The nanobody covered a patch on an HTH crp-type domain-containing protein from Methanobacteriales, made up of parts of two helices, a short strand and the adjoining loops. The patch mixed exposed hydrophobic side chains with polar and charged ones. All structures and outcomes here were computed, so every statement about binding is a prediction from a modelled interface rather than a measurement.

Target sequence: MKVFKKKGELTRFQILAEIAKGEPHLRQKDIAEKLGITVQAVSENIKNLVDDGYVETGFGSAKYKITKRGIEKVKGEASNLRKYADNVLETMNAYKSVWPAIAREPMKAGDKIWLEMDKGTLYATKKETSAYAEVLNDAKEGEDVALIRHEGTIELELGTVTIIRLPTINQGGSRSCNLERVLEIYNTGFDKIGAMGTVSRAVADKLGIEIDFEFATPEATAAAAKRGLNVMVFAVGKMTKSITRRLDSEGITYVIKDVLNGEASED

Starting nanobody: DVQLVESGGGLVQPGGSLRLSCAASESIASIKQLAWYRQGPGEQRELVAVILLDGLAYYADSVKGRFTISRDNAKNMVYLLMSNLRPEDTAVYYCNRDSRAPWGQGTQVTVSS

Co-folded model of the target and the binder:
């Protein structure tokens, strides 16, 4: 991921981005002051941007107008810059973070070891994988080990999420829930159970289903799925949007099951 | 922890009947969900029937009308009455309090002529 090979490319991007804001009466002097460069440097860059088809001049009262090609150029460069900044910040966090794992085998401080996720537990192993780290403390097989300078990507099949959409209290709450269908789904097997809302707790209590998380449930569900766990979540009515938005943003597969008694569900 | 021990399996002819028993080491009077599962050769374990404390029961489609789950809280027992058995019912049958609890040894049911 490469951003701005030359110093002039950054300045050119910054000038194009200022023009893209579409401010009326934008003067080269205004751009120069904002960027801390000379008016002559701004003028030369604008001339080049016009020549390259990123900027047009002479439109009514506007001195400069960004072209469609210019918009795409700014978006592309801005996206690359954001990705680069995110990568740097992630590297700094990983560099500083001490991560616990379970040792698959005996390890010594200073060892280079690899990482794998298995049933939601992070293991340190000498078998090479796509992610590695450095051991901070001696550990026997099965002991916790402190890891630092994690690099690479842990190879992991993401867990899936089954969302049970429950009737709202106005729809009759747990009394209007098809409890047999909930039991059928639950007993297909899940690693963790989440709940959102009061009706969800009532249904779980009626069926003897133990809830693993009921606070920050969208976040907890996403975290569990990212560790490879399959999660069932009870959600009431429109609360499903809160969790599906989070799951969508993290690329987590889910299905929604409606369990309204005897009727098709309402969206 | 409640220990659940399955028994009553055996060899039976197609169309026959068999009653499985599940003995609990402690009182089941407060256990809301008790269930029977089965696992055929090379297959994943699947739910067969579940019974709640209030008597609500659910059955897998493959066994509806042929199997009956019951519980006797006074004797700490769960039963599965299997009727009109078919070769595809051949499996190891397990009793459990829910799908997330540790599994026992199970009891083998073989339906064969």
């Amino acid at each position: 991921m490469k951003v701005f090979k030359k110093k002039g490319e950054l300045t050119r991007f910054q000038i194009l981005a200022e023009i893209a804001k579409g401010e009326p009466h934008l003067r080269q002097k205004d751009i120069a002051e904002k960027l801390g460069i000379t008016v002559q440097a701004v003028s030369e860059n604008i001339k080049n941007l016009v020549d390259d088809g990123y900027v047009e001049t002479g439109f009514g009262s506007a001195k400069y107008k960004i072209t469609k090609r210019g918009i795409e150029k700014v978006k592309g460069e801005a996206s690359n810059l954001r990705k680069y900044a995110d990568n740097v910040l992630e590297t700094m966090n990983a560099y500083k973070s001490v991560w616990p794992a379970i040792a698959r085998e005996p390890m010594k401080a200073g060892d280079k070891i690899w990482l794998e996720m298995d049933k939601g537990t992070l293991y340190a192993t000498k078998k090479e994988t796509s992610a590695y780290a450095e051991v901070l403390n001696d550990a026997k097989e099965g002991e916790d080990v402190a890891l630092i300078r994690h690099e690479g990507t842990i190879e992991l099949e993401l867990g899936t999420v089954t969302i049970i959409r429950l009737p709202t209290i106005n729809q009759g709450g747990s009394r209007s829930c098809n409890l047999e269908r909930v039991l059928e789904i639950y007993n297909t097997g899940f690693d963790k159970i989440g709940a959102m809302g009061t009706v969800s707790r009532a249904v779980a209590d009626k069926l003897g289903i133990e809830i693993d998380f009921e606070f920050a449930t969208p976040e907890a569900t996403a975290a569990a799925a990212k560790r490879g766990l399959n999660v069932m979540v009870f959600a009431v009515g429109k609360m499903t949007k809160s969790i599906t938005r989070r799951l969508d943003s993290e690329g987590i597969t889910y299905v929604i099951k409606d369990v309204l008694n005897g009727e098709a569900s309402e969206d | 922890d409640v220990q659940l021990v399955e028994s009553g399996g055996g060899l039976v002819q197609p169309g026959g009947s068999l009653r499985l028993s599940c003995a609990a080491s402690e009182s089941i009077a407060s256990i809301k969900q008790l269930a029977w599962y089965r696992q055929g050769p090379g297959e994943q374990r699947e739910l067969v029937a579940v019974i709640l404390l209030d008597g609500l029961a659910y059955y897998a489609d493959s066994v509806k009308g042929r199997f009956t789950i019951s519980r006797d809280n006074a004797k700490n027992m769960v039963y599965l009455l299997m009727s009109n058995l078919r070769p595809e019912d051949t499996a190891v049958y397990y009793c459990n309090r829910d799908s997330r609890a540790p599994w026992g040894q199970g009891t083998q049911v073989t339906v064969s002529s």

Numbering runs sequentially along each chain, with no antibody scheme. At the start, the binder's CDR2 residues Val50, Leu52 and Tyr58 lay over a target surface formed by Glu180, Leu183, Glu184 and Leu207. Binder Gln33 and Tyr37 hydrogen-bonded to target Asn187, while Arg100 in CDR3 reached target Tyr186, Glu210 and Asp212. Each mutant was made from, and compared with, the best design so far, called the reference.

## Mutant 1: position 99

Ser99Pro was predicted to stabilize the complex. The serine in CDR3 had only grazed target Tyr186 and Asn187, whereas the proline rested against Tyr186. A proline ring offers a compact nonpolar surface to an aromatic side chain and also restricts the backbone, and either property may have helped. This mutant became the reference.

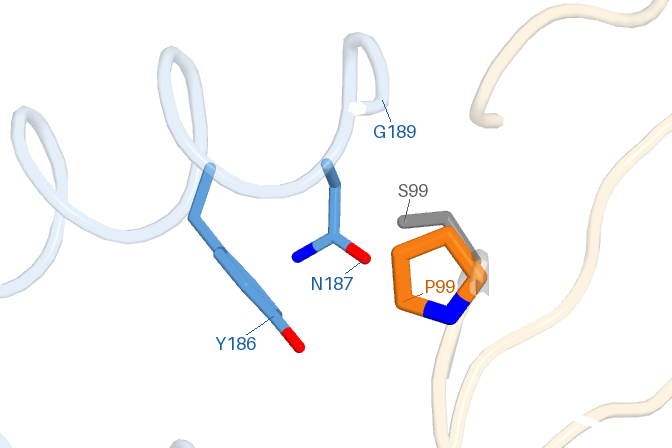
Ser99Pro beside target Tyr186 and Asn187, with the old side chain in gray, the new one in orange and target residues in blue. The close-ups each come from a single predicted structure, whose polar contacts are dashed; the text goes by what most predictions agree on, which may be fewer bonds.

## Mutant 2: positions 58 and 99

With Tyr58Arg + Pro99Leu, predicted binding was greatly reduced, and the nanobody could no longer be placed reliably. Binder Tyr58 had leaned on target Glu180, and Pro99 on Tyr186. Arginine might look like a natural partner for glutamate, but it replaced a flat ring with a flexible chain, while leucine removed the proline's backbone constraint. Either change could have been responsible, and the reference stayed.

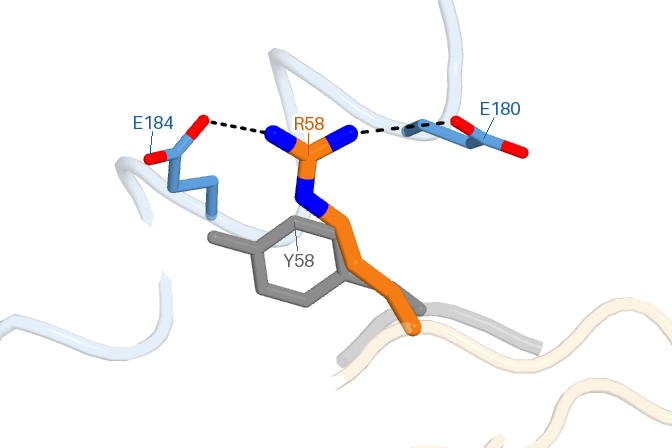
Tyr58Arg with target Glu180 and Glu184.

## Mutant 3: positions 32, 99 and 100

The modelled interaction got much weaker with Lys32His + Pro99Leu + Arg100Tyr, and no trustworthy complex emerged. In the reference, binder Lys32 hydrogen-bonded to the backbone of target Asp205 and touched Gly208. Arg100 lay against target Phe190, hydrogen-bonded to the Glu210 backbone and formed a salt bridge with Asp212. Tyrosine cannot supply that charge, though the changes at Lys32 and Pro99 may have mattered too. None was kept.

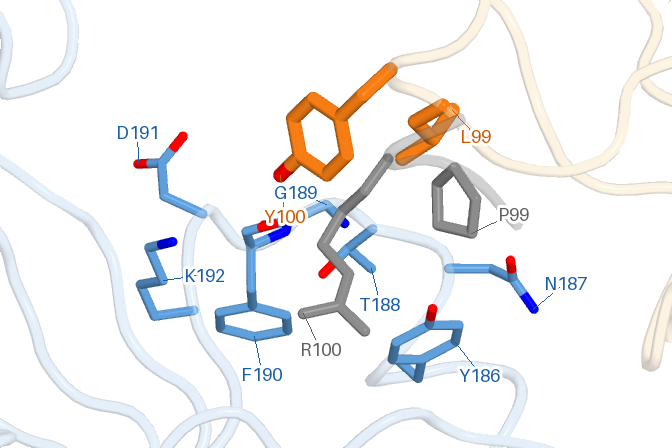
Arg100Tyr and Pro99Leu near target Tyr186, Asn187 and Phe190.

## Mutant 4: positions 56, 98 and 100

Leu56Gly + Asp98Trp + Arg100Phe was predicted to destabilize the complex severely, leaving its arrangement uncertain. Binder Leu56 had no steady contact, but Asp98 had hydrogen-bonded to target Tyr186, and Arg100 had paired with Asp212. Two large aromatics thus replaced charged CDR3 residues with specific partners. Lost polar bonds and crowding are both plausible causes, and the mutant was dropped.

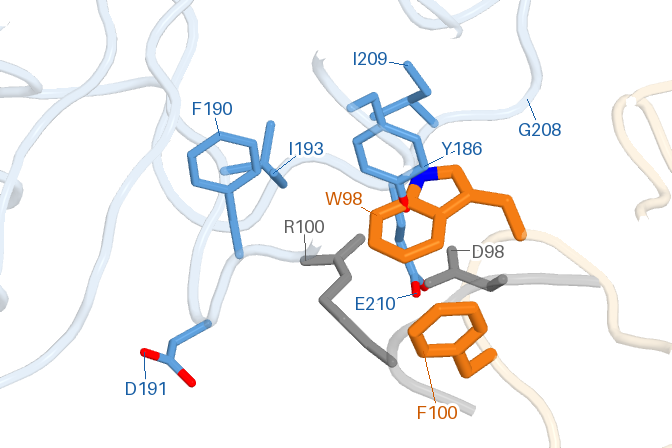
Arg100Phe and Asp98Trp laid onto the reference pose, near target Tyr186, Phe190 and Glu210.

## Mutant 5: positions 56 and 58

Predicted binding was improved by Leu56Glu + Tyr58Phe. Binder Phe58 kept the tyrosine's contact with target Glu180 and also reached Leu183, while Asp98 settled against Tyr186. Glu56, like the leucine before it, had no lasting target contact. Removing the hydroxyl may have suited the ring to the hydrophobic part of the helix, but neither change was tested alone. Both were carried into the new reference.

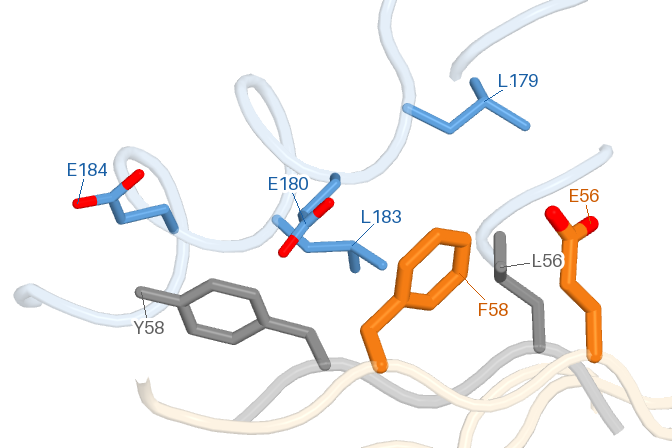
Tyr58Phe and Leu56Glu, with target Leu179, Glu180, Leu183 and Glu184.

## Mutant 6: positions 58 and 99

Phe58Ser + Pro99Ser made the modelled interaction far weaker, with no dependable binding mode. It removed both the ring covering target Glu180 and Leu183 and the proline against Tyr186. The starting design had bound in the model with Ser99, which casts suspicion on Phe58Ser, although the two losses may have compounded. The reference was retained.

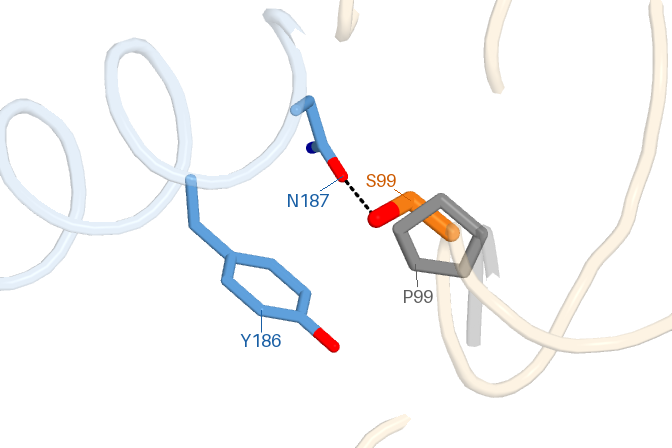
Pro99Ser next to target Tyr186 and Asn187.

## Mutant 7: positions 29, 30 and 33

For Ala29Ser + Ser30Gly + Gln33Leu, all in CDR1, predicted binding was reduced. Binder positions 29 and 30 made no steady contact before or after. Gln33 had hydrogen-bonded to target Asn187 and the Leu207 backbone, and leucine exchanged those bonds for nonpolar contact with Leu183 and Leu207. Binder Phe58 also reached target Leu179. The added packing apparently did not make up for what was lost, and the changes were set aside.

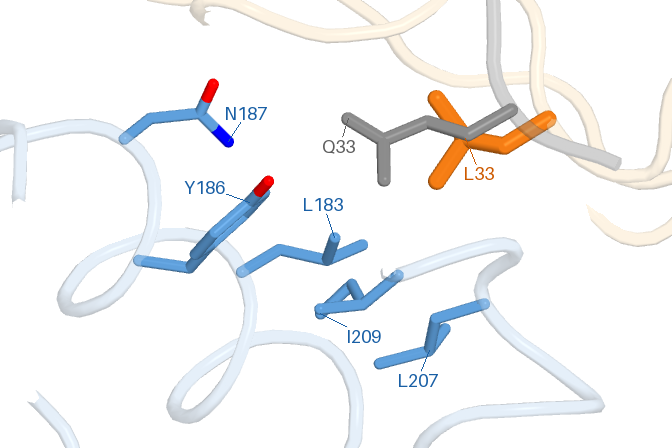
Gln33Leu among target Leu183, Asn187 and Leu207.

## Mutant 8: positions 52 and 58

A large predicted destabilization followed Leu52Tyr + Phe58Ala, and the model found no convincing placement. Binder Leu52 had sat against target Leu207, and Phe58 against Glu180 and Leu183. Tyrosine may have been too bulky for the first site and alanine too small to cover the second, but their effects could not be separated. The reference stood.

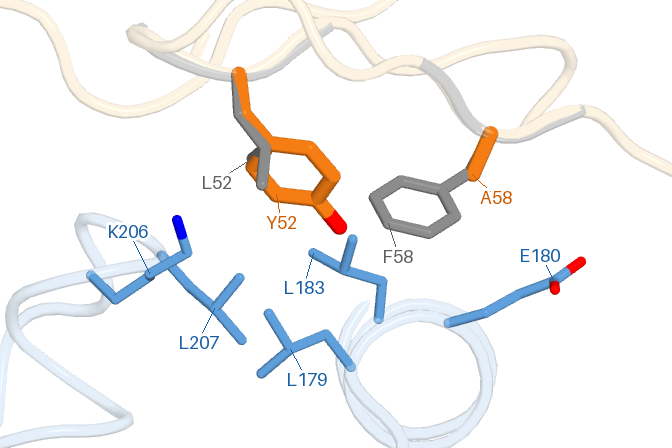
Leu52Tyr and Phe58Ala laid onto the reference pose, with target Glu180, Leu183 and Leu207.

## Mutant 9: position 33

Gln33Leu on its own weakened the modelled interaction. As in mutant 7, the leucine met target Leu183 and Leu207, binder Phe58 gained Leu179, and the glutamine's hydrogen bonds disappeared. The change was therefore unfavorable in this background without Ala29Ser or Ser30Gly, probably because the polar groups of target Asn187 and the Leu207 backbone lost a partner. It was not adopted at this step.

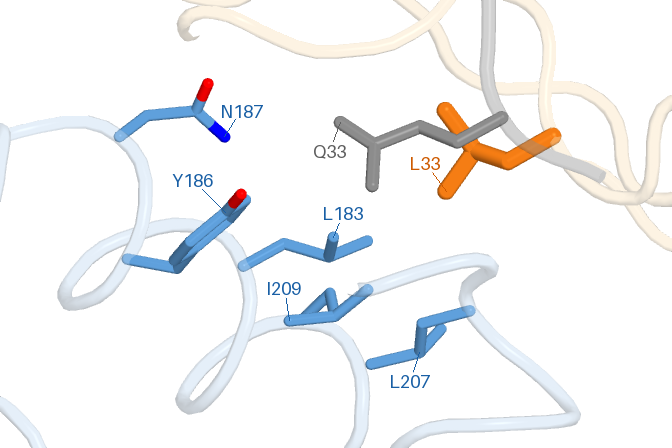
Gln33Leu with target Leu183, Tyr186, Asn187 and Leu207.

## Mutant 10: positions 33, 53 and 57

Gln33Leu + Leu53Gln + Ala57Leu was predicted to stabilize the complex. Binder Leu33 again lay against target Leu183 and Leu207, and positions 53 and 57 had no steady target contact in either form. Elsewhere, binder Glu56 gained a salt bridge with target Lys206.

Since Gln33Leu alone had been unfavorable, one or both CDR2 changes made the difference. They may have adjusted the loop so that Glu56 could reach the lysine, though the contacts did not establish this. All three changes entered the new reference.

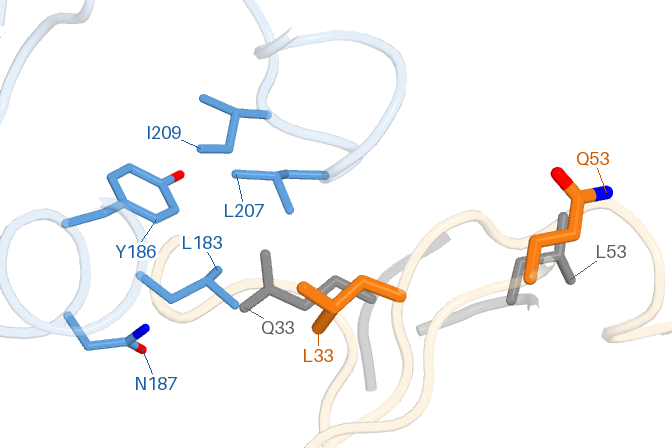
Gln33Leu and Leu53Gln, with target Leu183, Asn187 and Leu207.

## Mutant 11: position 100

Arg100Glu sharply reduced predicted binding and left no reliable pose. The binder's arginine had hydrogen-bonded to target Tyr186 and the Glu210 backbone and formed a salt bridge with Asp212. Glutamate is shorter, cannot donate those hydrogen bonds and would bring negative charge to an acidic site. This single change gave the clearest evidence that the position mattered, and Arg100 stayed.

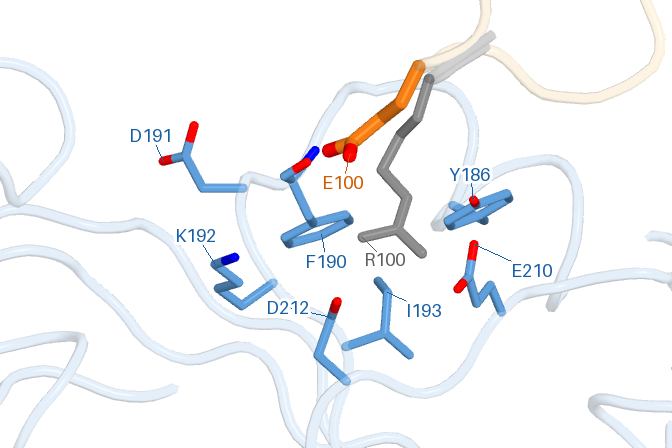
Arg100Glu laid onto the reference pose, near target Tyr186, Glu210 and Asp212.

## Mutant 12: positions 52, 59 and 98

With Leu52Ala + Tyr59Phe + Asp98Thr, the modelled interaction became much weaker and its geometry uncertain. Binder Leu52 had contacted target Lys206 and Leu207, Asp98 had both touched and hydrogen-bonded to Tyr186, and Tyr59 had only brushed Glu180. Shortening the leucine and removing the carboxylate seem the likelier causes, though neither was isolated. The mutant was discarded.

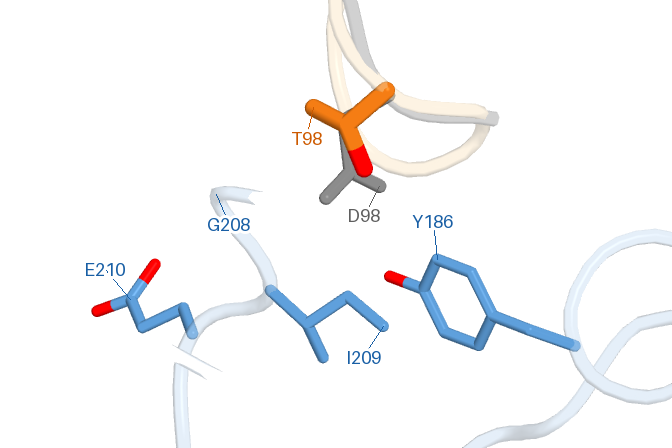
Asp98Thr laid onto the reference pose, near target Tyr186, Ile209 and Glu210.

## Mutant 13: positions 52 and 100

Leu52Gln + Arg100Asn was predicted to destabilize the complex greatly, again without a credible placement. Glutamine put a polar amide where the binder had met target Leu207 and Lys206. Asparagine can donate hydrogen bonds, but it lacks the reach and charge that had linked arginine to Asp212. Either loss could account for the result, and the reference was kept.

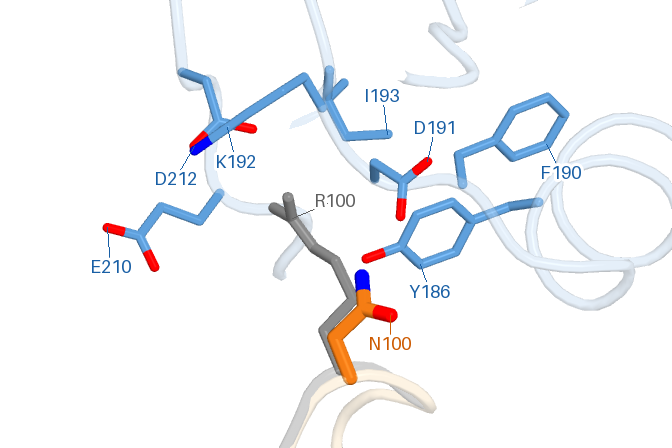
Arg100Asn laid onto the reference pose, near target Tyr186, Glu210 and Asp212.

## Mutant 14: positions 30, 57 and 99

Predicted binding was essentially unchanged by Ser30Gly + Leu57Ile + Pro99Val. Binder positions 30 and 57 still had no steady contact, and valine touched target Tyr186 and Asn187 as proline had. Binder Tyr37 lost its hydrogen bond and packing with Asn187, at no evident net cost. Another compact nonpolar residue thus seemed tolerable at 99, but the mutant did not displace the reference.

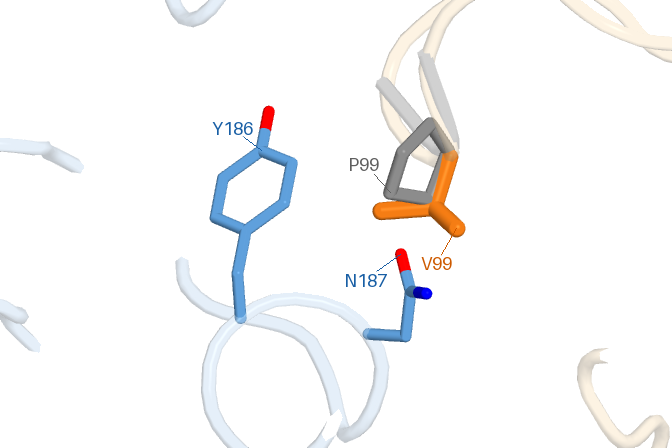
Pro99Val beside target Tyr186 and Asn187.

## The resulting design

The best design was mutant 10, carrying Gln33Leu + Leu53Gln + Leu56Glu + Ala57Leu + Tyr58Phe + Ser99Pro. Its predicted binding was greatly improved over the start, although confidence in the modelled interface was only moderate.

Final nanobody: DVQLVESGGGLVQPGGSLRLSCAASESIASIKLLAWYRQGPGEQRELVAVILQDGELFYADSVKGRFTISRDNAKNMVYLLMSNLRPEDTAVYYCNRDPRAPWGQGTQVTVSS

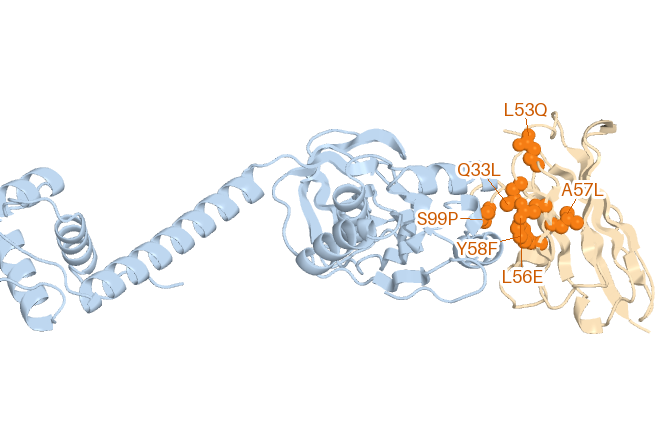
The final complex, with the target in pale blue, the binder in pale orange and side chains that differ from the start as orange spheres.

## What this target wanted

The predictions favored hydrophobic cover over target Leu179, Leu183 and Leu207, supplied by binder Val50, Leu52 and an aromatic ring at 58. Leucine at 33 joined that cluster profitably only alongside Leu53Gln + Ala57Leu; without them, the hydrogen-bonding glutamine was preferred.

Around target Tyr186, they favored Asp98 as a hydrogen-bond partner, a compact nonpolar residue at 99, and the long, positive Arg100 reaching the Glu210 backbone and Asp212. The final model also paired binder Lys32 with target Asp205, and binder Asp54 and Glu56 with target Lys206, while framework Tyr37 and Leu47 met Asn187. Binder Asp61 remained near the like-charged target Glu180, a possible liability that was never tested.

The clearest thing to avoid was negative charge at 100. Every mutant that replaced Arg100, Leu52 or Asp98, or removed the ring at 58, also fared far worse in the predictions, though most carried several changes and so left the individual costs uncertain.